# Minibinder against a putative Leptospira restriction endonuclease

Target sequence: MILWIMALETEIPSGSKNDFDLTEMIHGEERMTPAPLAPHQRLVAKLFIIIQKYLEKHPVGEVILSPMDVIFEEGVNRLQPDLLFVGNKKKSIIQDWVRGIPDIVVEIVSKGTVTRDTVEKKAIYEKYGVPELWLVFPELQCLEIFSWENGRYQIHSSTDLSPSGAESKFLNGLNLTLDILFPSR

Starting binder sequence: NIAEAFVSYLEKNPFFIKKVKKVLSKLAEVAESSSDSSSDSDEDVEEDIKYYLSYLALPFDDSYEQFLESL

Computed backbone of the complex, before any changes:
């Protein structure tokens, strides 16, 4: 299942056969993603644990790790955010894959993915109206949370905006501070 | 003038100042690393610059976007 197919010159099974595909589809084009480095994976795991612990006390939805297909539109836009959250009111979109619009999507932005995450994927999440987009910038040690309002993202919260940390509209009482996200130093 | 508008924006937006300071600090680190005058590092420098400027270009609020348009 973890078969990386080089995006440029490898013939793969048809893109309509997503069952074994660890790629994303952006505007009908399949895109390969390089395997993430260990620091990226550690941060994904840390965020998952933080959110999952919150959900054990406040069961308002479900958090899911990558890889997981989020299918916004069949054959057109299918993305794999690093983390996603679906509130209880939308739980029916969690099927074998996620088919619909999660409440939160999280992207950990690396130098190699910055345009994809901050421009291409952001535009897709904005088009379909994902209520919150979290962008984590490890090189800058910050988390920025963007809220979808009237068709566009605007900054809602940031670890740099408040000493109490970043906050989500969907995870009331969870404060994501720099010390929690980037411990020890 | 543009300088007065920028100073006024900065006085009202301490979060934006913090973003700019972070980016400038990182760009200064890139400049020091590239002082080895190796042309092979030009792609690494461009990648770093792109990363930090992409962060700064993300939407902050309407007043920031209006300021950028005034430039």
């Amino acid at each position: 299942m973890i078969l990386w197919i080089m995006a440029l010159e490898t013939e793969i099974p048809s893109g309509s056969k997503n069952d074994f595909d660890l790629t994303e589809m952006i505007h009908g084009e399949e895109r390969m993603t390089p395997a993430p480095l260990a620091p990226h994976q550690r941060l994904v795991a840390k965020l998952f644990i933080i959110i999952q612990k919150y959900l054990e006390k406040h069961p308002v939805g479900e958090v899911i790790l990558s890889p997981m297909d989020v299918i916004f539109e069949e054959g057109v836009n299918r993305l794999q955010p690093d983390l996603l959250f679906v509130g209880n009111k939308k739980k029916s979109i969690i099927q074998d894959w996620v088919r619909g619009i999660p409440d939160i999507v999280v992207e950990i932005v690396s130098k190699g993915t910055v345009t994809r995450d901050t421009v291409e994927k952001k535009a897709i999440y904005e088009k379909y109206g994902v209520p919150e987009l979290w962008l984590v910038f490890p090189e800058l040690q910050c988390l920025e949370i963007f809220s979808w309002e009237n068709g566009r993202y605007q900054i809602h919260s940031s670890t740099d905006l408040s000493p109490s940390g970043a906050e989500s509209k969907f995870l009331n009482g969870l404060n994501l501070t720099l010390d929690i996200l980037f411990p020890s130093r | 003038n543009i300088a007065e508008a920028f100073v006024s924006y900065l006085e009202k937006n301490p979060f934006f100042i913090k973003k700019v300071k972070k980016v400038l600090s990182k760009l200064a680190e890139v400049a020091e690393s590239s002082s080895d005058s190796s042309s092979d590092s030009d792609e690494d420098v461009e990648e770093d610059i792109k990363y930090y400027l992409s962060y700064l270009a993300l939407p902050f609020d309407d007043s920031y976007e209006q300021f950028l348009e005034s430039l």

The target is a putative restriction endonuclease from Leptospira, possibly a single domain of it. The site on the target ran from V109–K122 across the hydrophobic L135, F137, L140 and F146 to R152–L161, and included the acidic E139, E144 and D160. The 71-residue binder met it with helices 2 and 3.

All structures and binding changes here were computed by a prediction model, not measured. Each variant was made from, and compared with, the best design up to that point, called the reference.

## The edges of the site

D48G/D62E changed two acidic residues on binder helix 3. D48 had formed a salt bridge with target K111, and D62 one with target R152. After these changes, the binder was predicted to bind more loosely, and the starting design remained the reference. G48 only grazed K111 and E62 found no lasting partner, although binder D61 picked up salt bridges to target K122 and R152 while coming close to the like-charged E126. The lost pairings or the helix-weakening tendency of glycine could be responsible, but the two changes were not separated.

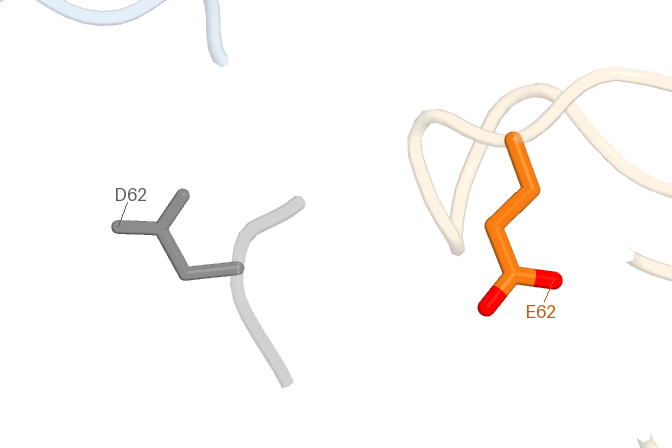
D62E, with the old binder laid onto the new pose and no target residue near enough to draw; close-ups show the old side chain in gray, the new one in orange and target residues in blue. In every panel, a dashed line is a polar contact in that particular model; some don't hold up in repeat predictions, and the text doesn't count them.

K26E/S54D added an acid to each contacting helix. Binder K26, on helix 2, had hydrogen-bonded to the backbone of target E139 and leaned on L140, while S54, on helix 3, had brushed target V114 and T118. The predicted verdict was strongly detrimental, and the pair was dropped. The model could not place this variant with confidence, so its contacts are unknown. Plausibly, E26 was repelled by E139, or D54 put a charge where it was poorly solvated.

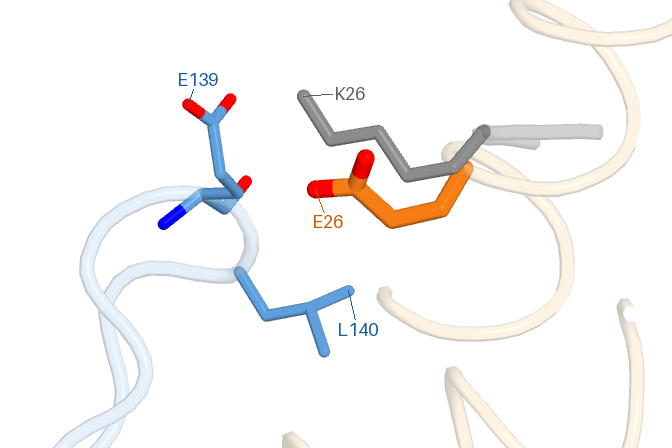
K26E near target E139 and L140, with the variant laid onto the earlier design's pose.

## Helix 3 and the target's R152–I155 strand

S63L replaced a serine on binder helix 3 that had no consistent contact with the target. The variant was predicted to perform better than the reference and took its place. L63 made no lasting contact either, but its neighbor D62 now rested against target Q154 and hydrogen-bonded to the backbone of I155. Leucine favors helices more than serine does, so it may have helped indirectly, by settling this stretch against the strand.

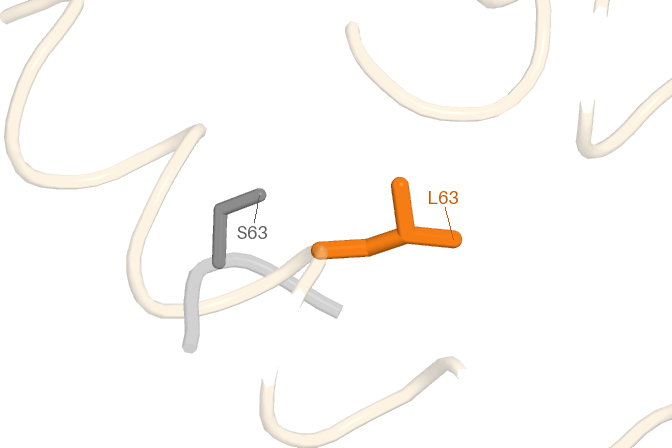
S63L, with the old binder laid onto the new pose and no target residue close enough to show.

S35A/D62V combined a change at binder S35, which lay on helix 2 clear of the target, with one at D62, which touched target Q154 and I155. Introduced together, they had essentially no effect on predicted binding and were not kept. A35 stayed out of contact, V62 lay against Q154 and I155, and binder F15 reached target E144. The nonpolar contact at position 62 may have roughly repaid the lost hydrogen bond.

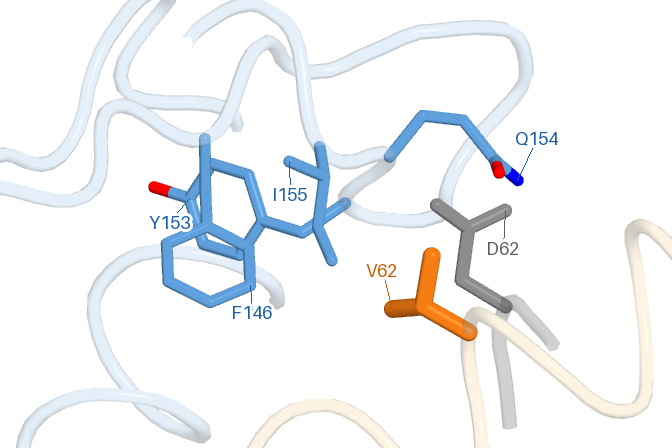
D62V beside target F146, Y153, Q154 and I155.

## The center of the site

Y51E/Y55M replaced two tyrosines on binder helix 3. Y51 had hydrogen-bonded to the backbone of target V109 and nestled among V109, S110, K111, V114, F137, E139 and L140. Y55 had covered target F137, L140 and C142 and hydrogen-bonded to D160. With both replaced, recognition of the target was expected to deteriorate sharply, so the tyrosines stayed.

The pose shifted. E51 reached only K111 and the backbone of G112, M55 kept F137 and L140, and binder D48 and K50 lost their packing against target K111 and V114. A tyrosine can cover nonpolar surface and donate a hydrogen bond at once, which neither replacement could reproduce. The share of each change is unknown.

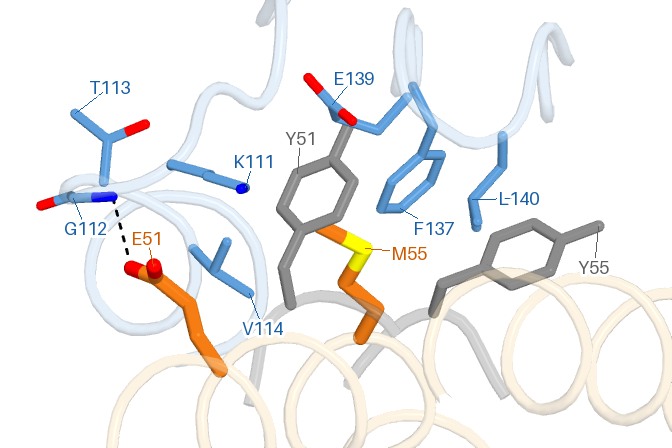
Y51E/Y55M with target K111, G112, T113, V114, F137, E139 and L140.

## Along the length of helix 3

D48S/D62V altered binder D48, which was salt-bridged to target K111, and D62, which lay against target Q154 and I155. Once both were introduced, the modelled interaction strengthened, and this variant became the reference. S48 hydrogen-bonded to K111, and V62 again sat against Q154 and I155. Binder D61 gained a salt bridge to target R152, and binder E65 a hydrogen bond to Q154. Since D62V had been neutral alongside S35A, the gain may have come from D48S or from the combination. Either way, K111 did not seem to need an acid at position 48.

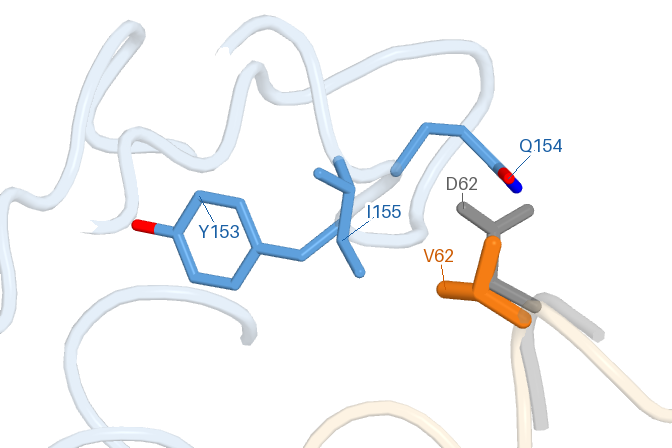
D62V next to target Y153, Q154 and I155.

S34A/L71Q changed binder S34 on helix 2 and L71 at the C-terminus, neither of which engaged the target. After these changes, the binder was expected to bind as before, and the reference stood. A34 and Q71 were also out of contact, which probably explains the indifference.

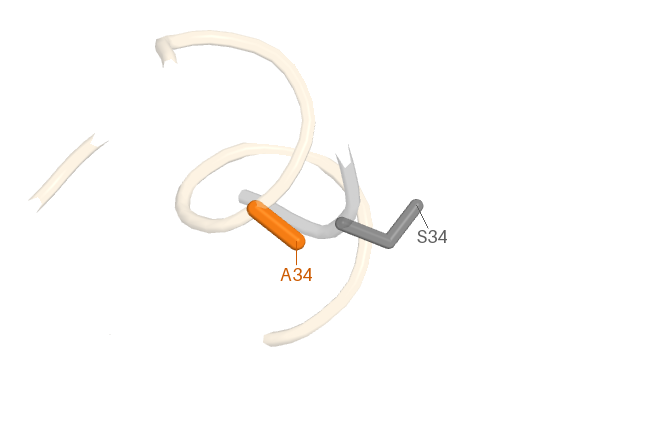
S34A, with no target residue within drawing range.

V45T/P59L made two changes in binder helix 3, where V45 had no regular target contact and P59 only skimmed target I155. The computed verdict was beneficial, and both were carried forward. T45 remained free, and L59 lightly touched F146 and I155. Elsewhere, binder K18 and K19 gained contacts with target D160 and binder S54 settled against V114, while binder F15 lost E144 and D160. Proline lacks the backbone NH that a helix uses for hydrogen bonding, so removing it may have let helix 3 seat better, though a contribution from V45T cannot be excluded.

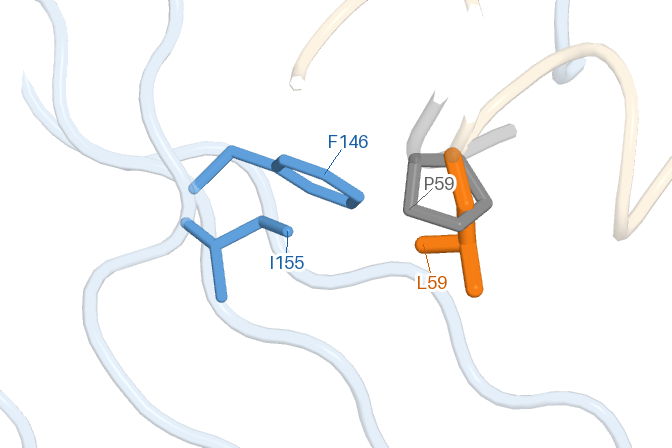
P59L alongside target F146 and I155.

## Facing target R152 and K122

E65S shortened a glutamate on binder helix 3 that had been salt-bridged to target R152. The variant was predicted to perform on par with the reference and was not adopted. S65 hardly reached R152, which suggests that the bridge contributed little. Salt bridges at the rim of an interface are often weak because water competes for both charges.

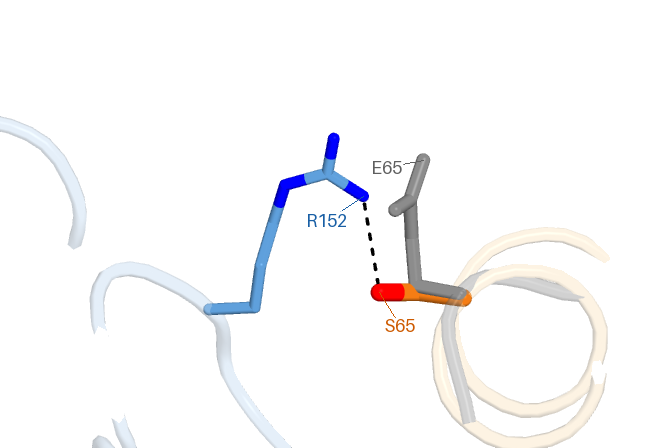
E65S opposite target R152.

D61E lengthened an acid on binder helix 3 that had no stable partner in the reference. The change had no appreciable effect on predicted binding, and D61 was retained. E61 formed a salt bridge with target K122, while binder L58 lost contact with target L135. These may have offset each other, or both may have been minor.

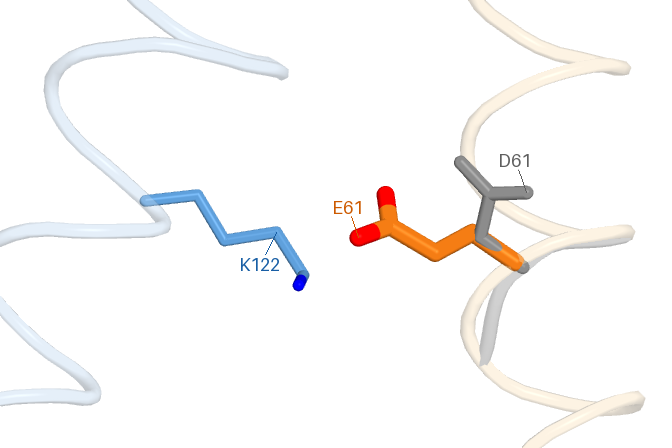
D61E opposite target K122.

## Around target K111, L140 and F146

S48K/Y52L changed binder S48, which hydrogen-bonded to target K111, and Y52, which lay over target E139 and L140. With this pair, recognition was expected to deteriorate, and the reference was unchanged. K48 scarcely met K111, and L52 kept only L140. Binder D44 gained a salt bridge to K111, but binder Y55 and L58 lost target C142 and L135, respectively. Placing one lysine near another, removing the aromatic ring, or both could account for the decline.

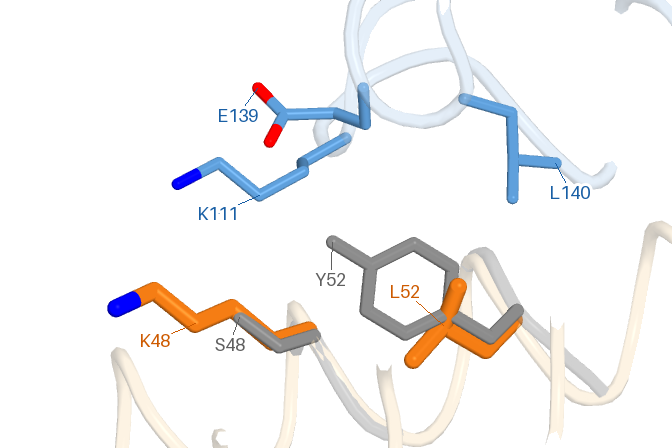
S48K/Y52L with target K111, E139 and L140.

V62L enlarged the binder side chain that rested on target F146, Q154 and I155. Once it was introduced, the predicted interaction weakened, so valine was kept. L62 reached K122 and Y153 as well as F146 and I155, but left Q154, and binder L58 lost target L135. That last contact had also gone with D61E at no evident cost, so the contacts do not clearly explain the result. The compact valine may simply have fitted better.

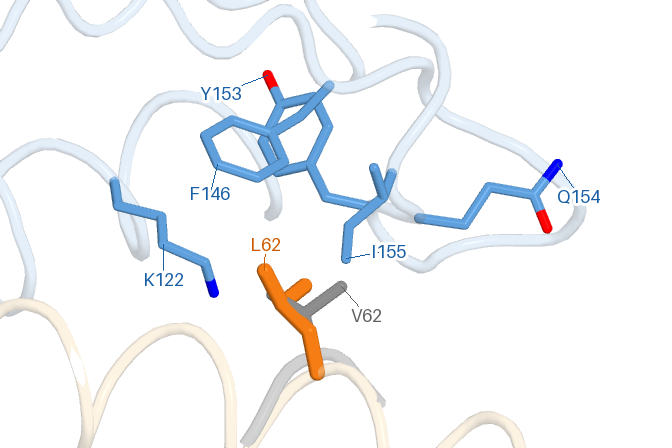
V62L among target K122, F146, Y153, Q154 and I155.

Y52E put an acid in place of the binder ring covering target E139 and L140. After this change, the binder was predicted to bind far more loosely, and the variant was discarded. E52 touched only L140. Further along the helix, binder L58 lost target T118, and binder L63 and Q66 lost their hold on I155. A carboxylate next to the acidic E139 and the nonpolar L140 was probably a poor match. The milder decline with S48K/Y52L fits the idea that losing the ring was costly and adding negative charge more so.

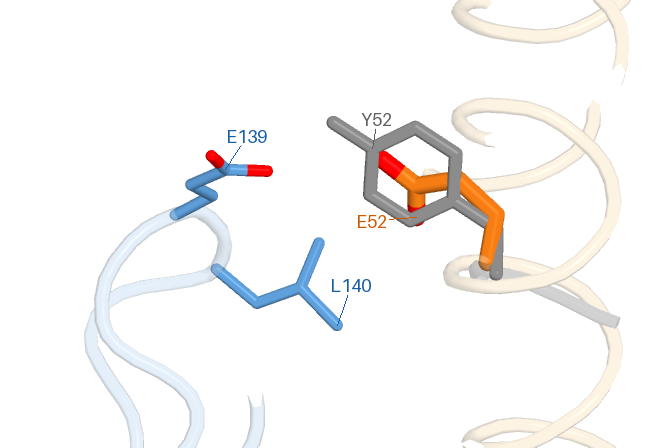
Y52E beside target E139 and L140.

## The helix 2 face, the center and helix 1

F15E/Y51M replaced an aromatic residue on each contacting helix. Binder F15 had lain against target I155, S158 and L161, and Y51 had occupied its place between V109 and L140. The predicted verdict was strongly detrimental, and neither change was kept. E15 retained only L161, and binder K18 and K19 lost contacts with target D160. M51 preserved much of the packing but gave up E139, L140 and the hydrogen bond to the V109 backbone. An acid may have been unwelcome near D160, and methionine has no hydroxyl, but either change could have dominated.

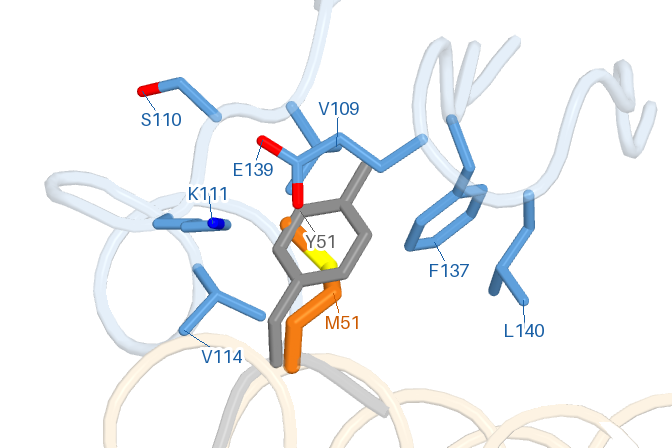
Y51M with target V109, S110, K111, V114, F137, E139 and L140.

A5G changed an alanine on binder helix 1 that stayed clear of the target. The variant was predicted to perform about as well as the reference and was not taken up. G5 made no lasting contact, and any loss of helix stability did not show in the result.

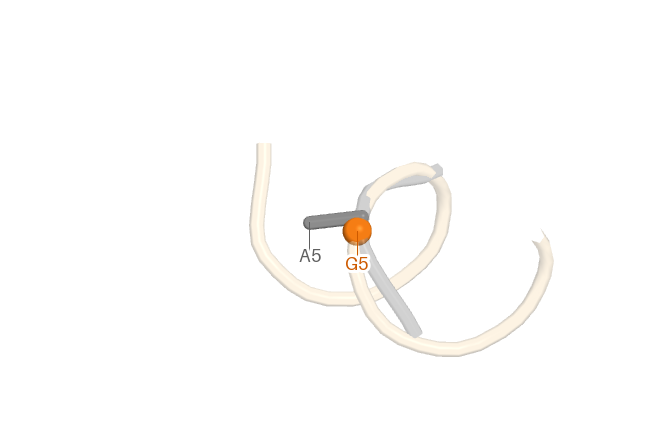
A5G, with no target residue near enough to appear.

## Final design

The best design was the V45T/P59L variant, which carried V45T/D48S/P59L/D62V/S63L relative to the start. It was predicted to bind far better than the starting design, with a confidently modelled interface.

Final binder sequence: NIAEAFVSYLEKNPFFIKKVKKVLSKLAEVAESSSDSSSDSDEDTEESIKYYLSYLALLFDVLYEQFLESL

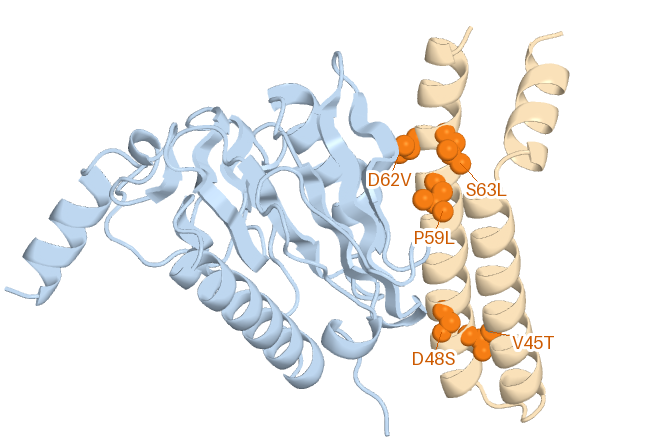
The whole final complex, with the target in pale blue, the binder in pale orange and the side chains that differ from the start as orange spheres.

## What this target wants from a binder

The predictions favored an aromatic core on binder helix 3. Y51 lay between target V109 and L140, Y52 over E139 and L140, and Y55 against F137, L140 and C142, with L58 extending the nonpolar surface to F146. On helix 2, they favored keeping F15 against target I155 and L161, along with the lysines facing E144 and D160. Among these positions, only 52 was tested alone.

Around that core, the favored designs had a small polar serine at binder position 48, a compact valine at 62, and leucines at 59 and 63, where helix stability may have mattered more than contact. Making or breaking a rim salt bridge at 61 or 65 made little predicted difference.

The predictions argued against replacing the aromatic residues, enlarging V62 to leucine, and adding acids near the target's E139, L140 and D160.